Substitutions in a minibinder against a Dyadobacter ester cyclase

The target is an ester cyclase from Dyadobacter, possibly a single domain of it.

Target sequence: MGTKESTLLYRWFDQVWNKNDENAIGLLMTDHADFQGIETKSGTKGAPAFKLFFQDFTTQFHNIHIEVEEVISEGEMEAARTVITAKHAATGKDVVIPGLCMVKVESGQIAQAWNSYDFLSMHQQLGGKLVSATDSQFQQ

Starting binder sequence: SEIEREIASLRAKIDRIERKIAALLDRYFEVADEHRAKGGNDPEAEAELQRLEAEIKENQKRADDLKMELREAKRKQ

Predicted structure:
Amino acid sequence: MGTKESTLLYRWFDQVWNKNDENAIGLLMTDHADFQGIETKSGTKGAPAFKLFFQDFTTQFHNIHIEVEEVISEGEMEAARTVITAKHAATGKDVVIPGLCMVKVESGQIAQAWNSYDFLSMHQQLGGKLVSATDSQFQQ
Amino acid sequence: SEIEREIASLRAKIDRIERKIAALLDRYFEVADEHRAKGGNDPEAEAELQRLEAEIKENQKRADDLKMELREAKRKQ
Repeated sequence: MGTKESTLLYRWFDQVWNKNDENAIGLLMTDHADFQGIETKSGTKGAPAFKLFFQDFTTQFHNIHIEVEEVISEGEMEAARTVITAKHAATGKDVVIPGLCMVKVESGQIAQAWNSYDFLSMHQQLGGKLVSATDSQFQQ
Repeated sequence: SEIEREIASLRAKIDRIERKIAALLDRYFEVADEHRAKGGNDPEAEAELQRLEAEIKENQKRADDLKMELREAKRKQ
């Protein structure tokens, strides 16, 4: 058993994203988890908020696969370096999104997360233009 | 001392519950993987997943409650 495969983050990416198991979100993330780097609806947090993001993302992108390149673990903290590949449904174009994720784990669940995914590169791959930070919030 | 014994007891209970949660999650995803591989049409597997989910959530709540008790006991120390 490798150390990468024994982490919560590996299970999270494998079950939720690579196996498209929406029900796993509530098992692996607390209802009050605070997460950054992913836009959420006002007044919604934790697993319910992530479920909405997941539904929206999987509507826009198909054939999602997350390659987990590295995971490190120390105490309650885990961090992963990832590469997302997917097909943009509206254009048929393939995208590659490198990223980093760090989480705080409580009782086998994500209780806090910090995400940095290269969404600017994704938009450029889809034929978008480089825009100001303000404009990028509303580009889609 | 009495408070030190209480803290040690709570830590042991939390450790046991967290190991139980880990084992239940392993089993849940084992059943989920197999169910998915067979096409997702097995009512017994669906029922087992429901039972496991309920047991996982119950133990997660108990772990949270015990951690709260532990924090309170440590404040008295």

All structures and effects on binding described here are computed estimates, and none has been tested by experiment.

Q: What does A63D do to the starting binder?

A: Predicted binding is essentially unchanged. Ala63, on the binder's second helix, only grazes the target's loop residue Ser107, whereas aspartate hydrogen-bonds to it. Elsewhere, binder Leu25 loses contact with target Leu28, which may offset any gain. The starting design remains the parent.

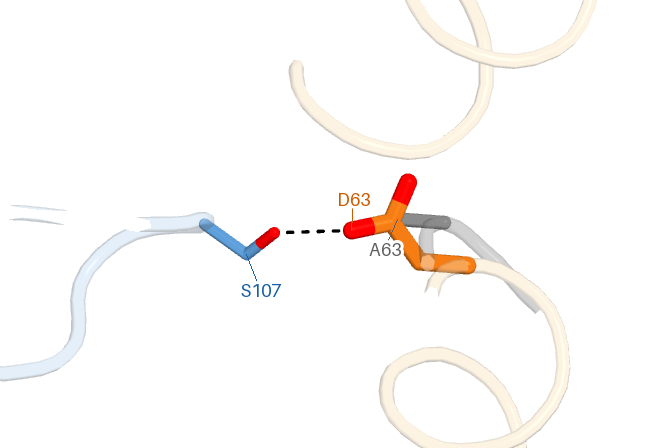
A63D beside target Ser107, with the old side chain gray, the new one orange and target residues blue. Each close-up shows one of several predicted models, with close polar atoms joined by dashes; the text goes by what most predictions agree on, which may be fewer bonds.

Q: What happens with F29L, on the binder's first helix?

A: It is predicted to weaken binding greatly. Phe29 lies against the target's Arg11, Gln15, Ala24 and Leu28, while leucine reaches only Gln15. Leucine is also hydrophobic, but it probably lacks the breadth to cover this patch. The parent keeps Phe29.

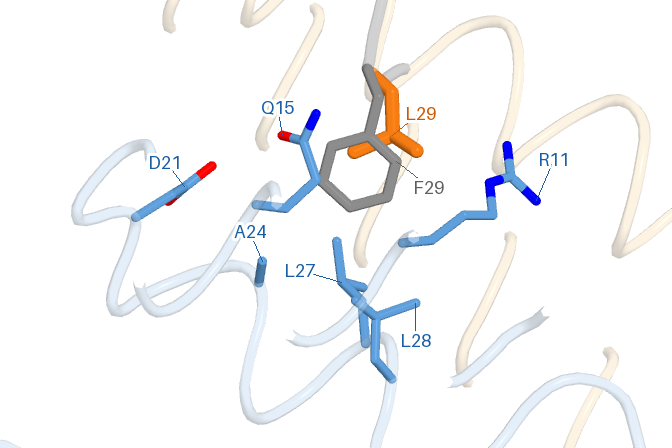
F29L with target Arg11, Gln15, Asp21, Ala24, Leu27 and Leu28.

Q: How does R36E fare?

A: The calculation strongly disfavors it. Arg36, on the first helix, forms a salt bridge with target Asp21 while resting against the like-charged target Lys19. Glutamate still touches Lys19 but loses the bridge and brings negative charge near Asp21. Pairing with Asp21 appears to matter more than relieving repulsion from Lys19, and Arg36 stays.

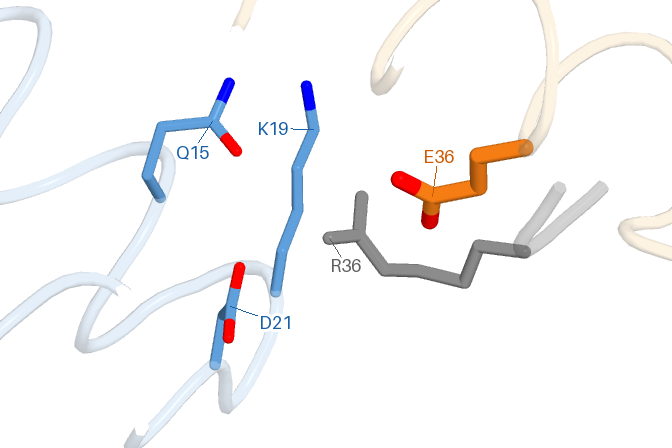
R36E with target Gln15, Lys19 and Asp21.

Q: What about D33E, one helical turn earlier?

A: The predicted effect is neutral. Binder Asp33 makes a hydrogen bond to target Gln15 and a salt bridge to target Lys19. The longer glutamate keeps only the salt bridge, which suggests that the charge pair is the more important interaction. The parent is unchanged.

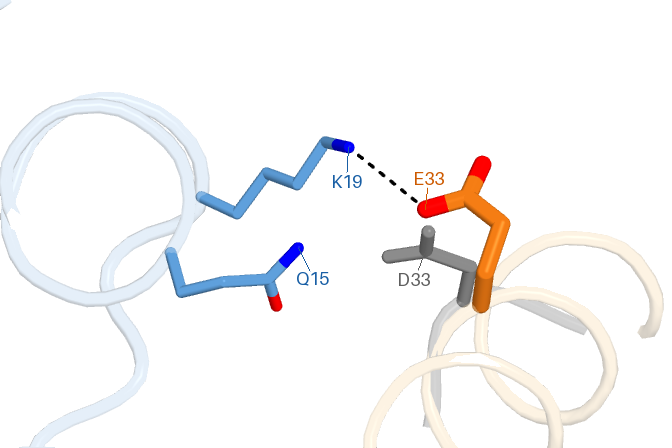
D33E with target Gln15 and Lys19.

Q: And D33W at the same position?

A: This variant is far less likely to bind, by the model. Tryptophan leans on target Lys19 but offers neither the salt bridge nor the hydrogen bond to Gln15. Binder Tyr28 and Glu53 also lose their hydrogen bonds to target Asn23, so the bulky ring may disturb the wider fit. Asp33 is retained.

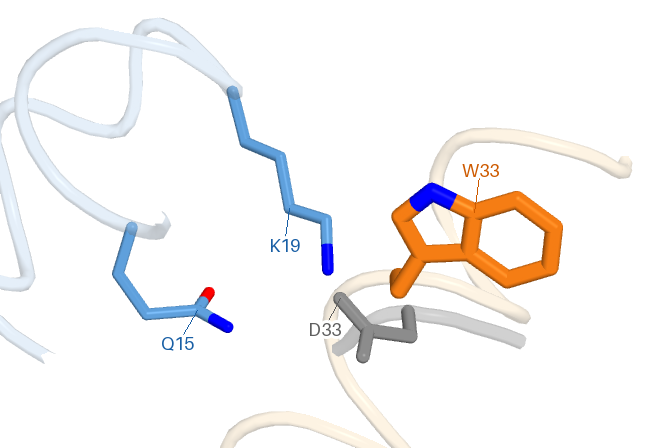
D33W with target Gln15 and Lys19.

Q: What does F29Q do?

A: It is predicted to destabilize the complex. Glutamine hydrogen-bonds to target Arg11 and Asp14 and still touches Gln15, but leaves Ala24 and Leu28. The binder gains hydrogen bonds from the Leu25 backbone to Arg11 and from Tyr28 to target Asp21, while losing those to Asn23 and Gln15. The new polar contacts apparently cannot replace the ring's packing, and the variant is dropped.

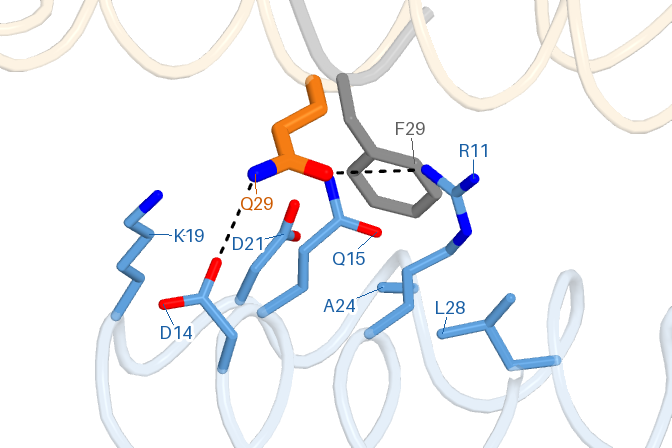
F29Q with target Arg11, Asp14, Gln15, Lys19, Asp21, Ala24 and Leu28.

Q: How does F29Y compare with the parent?

A: The predicted effect is strongly negative. Tyrosine keeps the contacts with target Arg11, Gln15 and Leu28, but trades Ala24 for Leu27. Binder Ile21 and Gln60 pick up contacts with target Ser107, while Leu25 leaves Leu28 and the hydrogen bonds to target Asn23 disappear. The added hydroxyl may keep the ring from seating as phenylalanine does, so Phe29 stays.

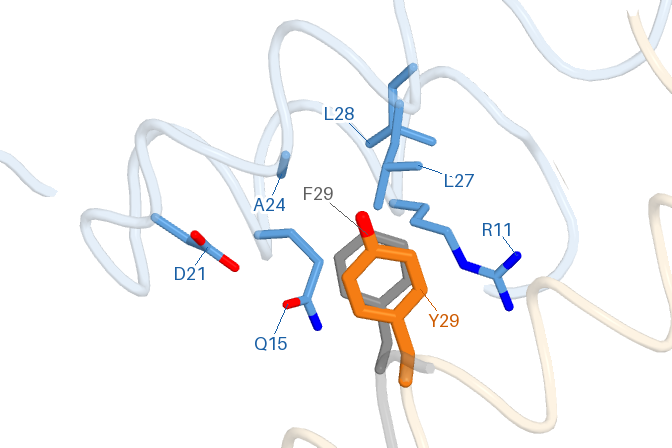
F29Y with target Arg11, Gln15, Asp21, Ala24, Leu27 and Leu28.

Q: What follows from K67H, on the second helix?

A: It is predicted to strengthen binding. Lysine and histidine both hydrogen-bond to target Ser107, and binder Ile56 now packs against target Leu27. The compact, less flexible histidine may let the helix settle more closely, though the contacts at position 67 do not explain the gain. This variant becomes the parent.

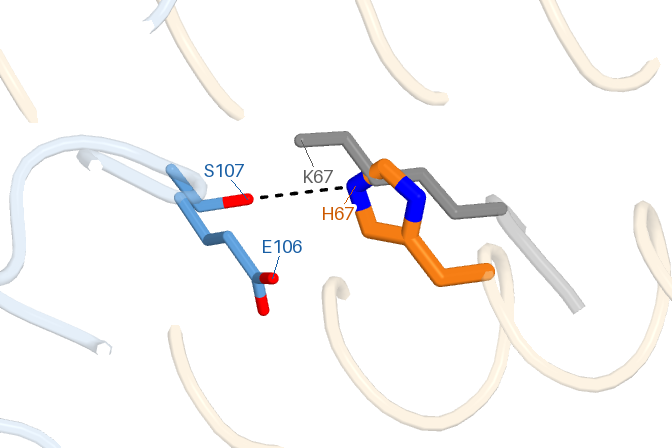
K67H with target Glu106 and Ser107.

Q: What is the effect of E18D on this parent?

A: The calculation favors it. In the parent, Glu18 on the first helix touches and hydrogen-bonds to target Ser107, and aspartate does the same. The contacts leave the improvement unexplained, although a shorter side chain may give up less freedom in making that bond. The parent now carries both K67H and E18D.

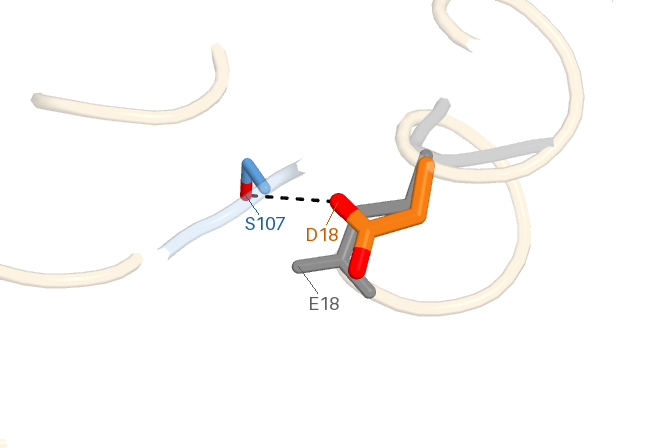
E18D with target Ser107.

Q: What happens with Y28W?

A: Binding is predicted to weaken sharply. Tyr28, on the first helix, packs against target Leu27 and hydrogen-bonds to target Asn23. Tryptophan preserves the packing but not the bond, and binder Glu53 loses its own bond to Asn23. The larger ring, with no hydroxyl, probably fits this polar spot poorly. Tyr28 is kept.

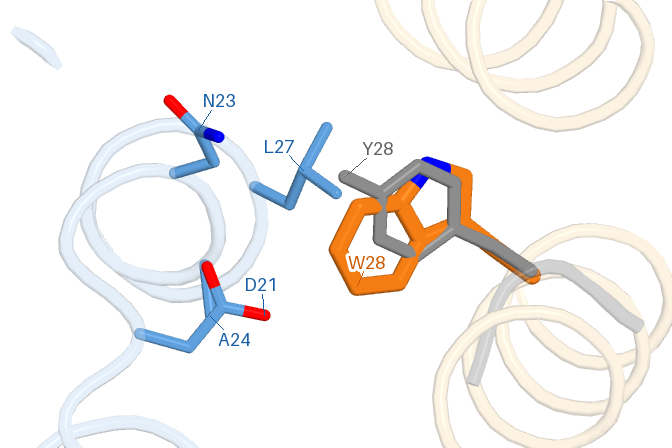
Y28W with target Asp21, Asn23, Ala24 and Leu27.

Q: How does F29N fare?

A: It is strongly disfavored by the calculation. Of the target residues that Phe29 covers, the small, polar asparagine touches only Gln15. Binder Tyr28 gains a bond to target Asp21 and Glu53 meets Leu27, but Asp33 loses Gln15 and His67 leaves target Glu106. Uncovering the nonpolar patch is the likely cost, and the parent stands.

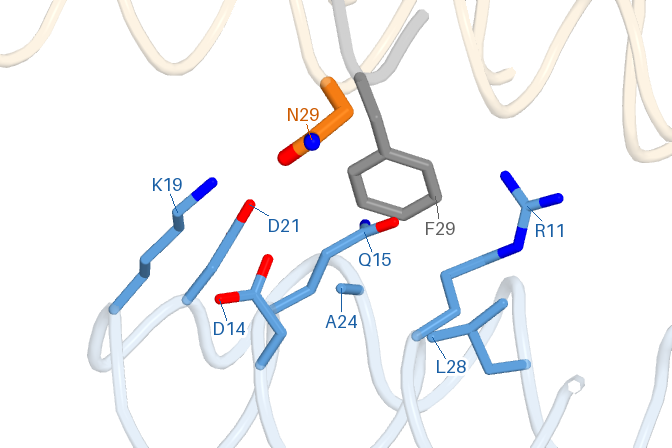
F29N with target Arg11, Asp14, Gln15, Lys19, Asp21, Ala24 and Leu28.

Q: What does A63V do?

A: The model sees no real change in binding. Valine packs against target Ser107, which alanine scarcely reaches. Since neither a hydrogen bond from aspartate nor this added packing helps, position 63 seems to be a tolerant edge of the interface. Ala63 remains.

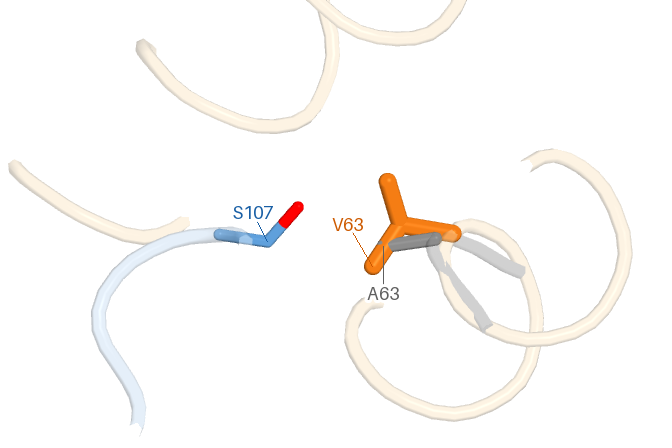
A63V with target Ser107.

Q: What about D18L?

A: The predicted effect is negative. Leucine still touches target Ser107 but cannot hydrogen-bond to it as Asp18 does. Target Glu106 also loses its packing with binder His67 and its salt bridge with binder Arg71, although a like-charge approach by binder Asp64 goes too. A polar partner for Ser107 may help hold this loop against the binder, and Asp18 is kept.

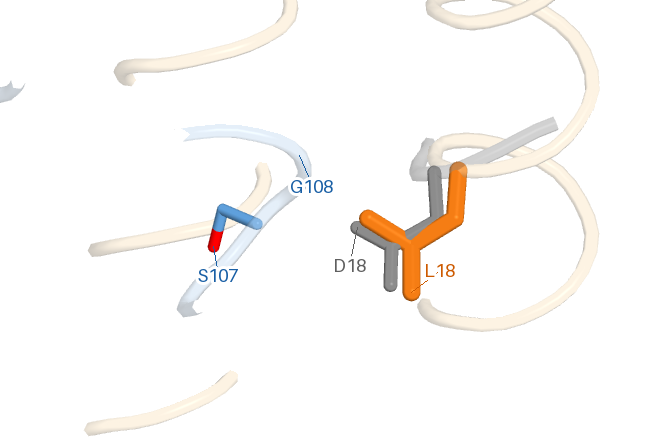
D18L with target Ser107 and Gly108.

Q: What does F29L do in the parent carrying Asp18 and His67?

A: It is again predicted to destabilize the complex severely. This time leucine touches target Arg11 as well as Gln15, but it still misses Ala24 and Leu28. The substitutions near target Ser107 do not seem to lessen the need for phenylalanine, which stays.

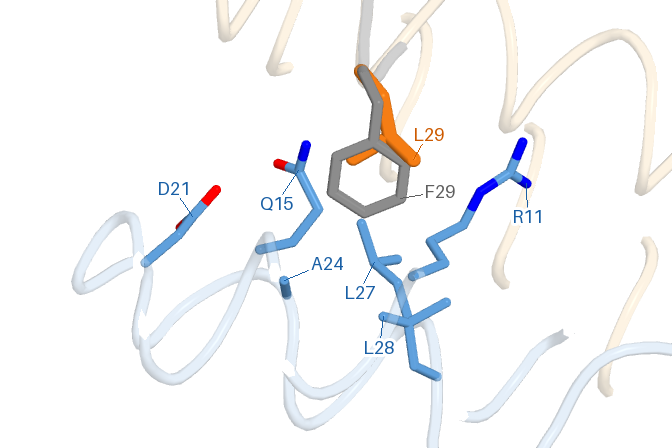
F29L with target Arg11, Gln15, Asp21, Ala24, Leu27 and Leu28.

Q: How does E53I, on the second helix, turn out?

A: The variant is about as likely to bind as the parent, by the model. Isoleucine replaces Glu53's hydrogen bond to target Asn23 with packing against Asn23 and Leu27, and binder Tyr28 switches its bond from Asn23 to target Asp21. The exchange appears even, which suggests that the Asn23 bonds are replaceable. The parent keeps Glu53.

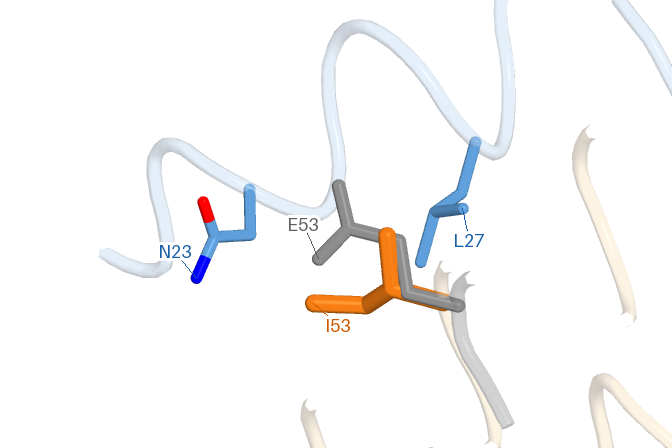
E53I with target Asn23 and Leu27.

Q: What happens with I56F, on the same helix?

A: It is predicted to weaken binding. Phenylalanine packs on target Leu27, as Ile56 does, and also reaches target Gln109. However, binder Gln60 loses its hydrogen bond to the Leu27 backbone, perhaps because the ring crowds it. Ile56 is retained.

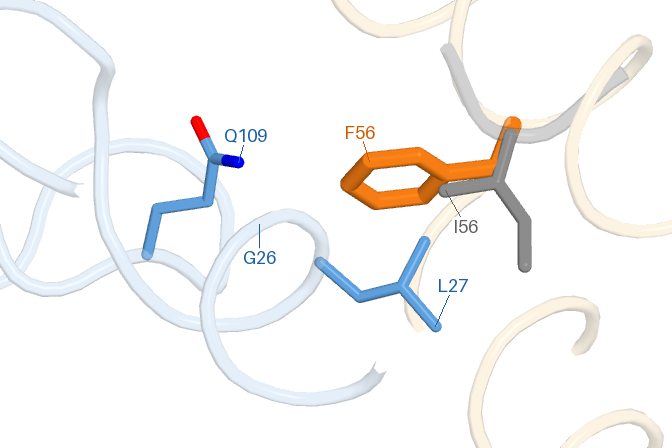
I56F with target Gly26, Leu27 and Gln109.

Q: What does F29Y do in the current parent?

A: The calculation again disfavors it heavily. Tyrosine contacts target Arg11 and Gln15 but not Ala24 or Leu28. With no other contacts lost this time, the result points to poor seating of the hydroxyl-bearing ring itself. Phe29 remains.

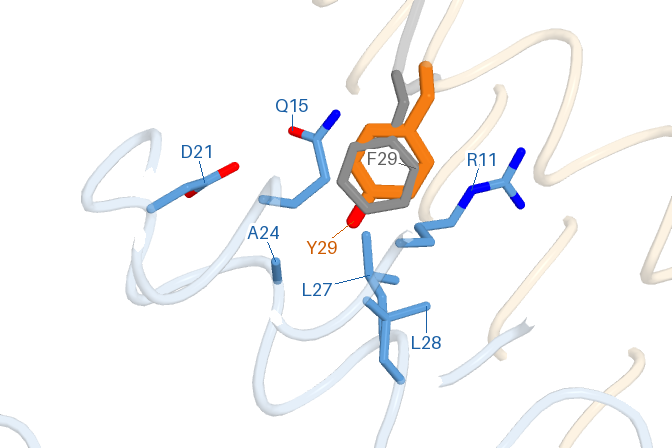
F29Y with target Arg11, Gln15, Asp21, Ala24, Leu27 and Leu28.

Q: And what is the effect of F29E?

A: The predicted effect is negative and large. Glutamate touches target Arg11 and Gln15 and forms a salt bridge with Arg11, but abandons Ala24 and Leu28. Binder Tyr28 bonds to target Asp21 and Glu53 meets Leu27, while the hydrogen bonds to Asn23 and Gln15 are lost. A charge pair seems a poor exchange for the nonpolar packing, and the parent is unchanged.

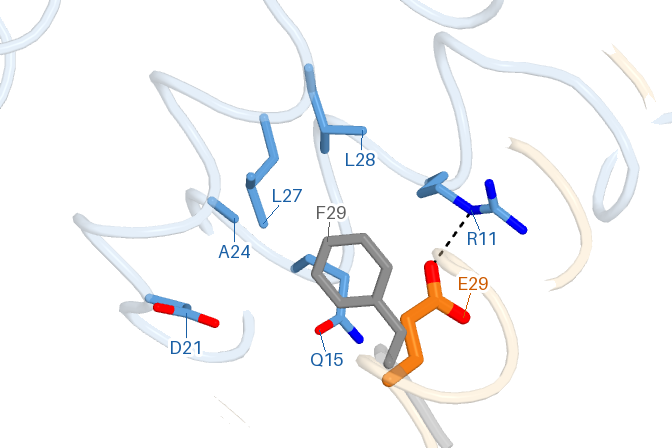
F29E with target Arg11, Gln15, Asp21, Ala24, Leu27 and Leu28.

The best design overall carries E18D and K67H. It is predicted to bind far better than the starting binder, and its interface is modelled with confidence.

Final binder sequence: SEIEREIASLRAKIDRIDRKIAALLDRYFEVADEHRAKGGNDPEAEAELQRLEAEIKENQKRADDLHMELREAKRKQ

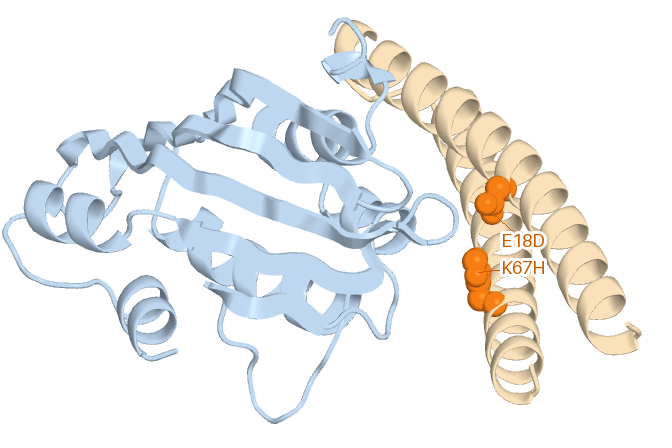
The final complex, with the target pale blue, the binder pale orange and the side chains that differ from the start as orange spheres.

Q: What does this target want from a binder?

A: The predictions favor phenylalanine at binder position 29, spanning target Arg11, Gln15, Ala24 and Leu28. Every replacement tried loses Ala24 and is disfavored, whether aliphatic, polar, charged or aromatic. Nearby, they favor tyrosine at 28 for target Asn23 and Leu27, an acidic residue at 33 for Lys19, and arginine at 36 for Asp21. At the target's Ser107 loop, they prefer compact hydrogen-bonding side chains, namely aspartate at 18 and histidine at 67.

The final model also pairs binder Asp26 with target Arg11 and binder Arg71 with target Glu106, while binder Gln60 bonds to Gln109 and the Leu27 backbone, though these binder positions are never varied. Positions 53 and 63 tolerate the substitutions tried. The calculations argue against tryptophan at 28 or 33, phenylalanine in place of isoleucine at 56, charge reversal at 36 and leucine at 18.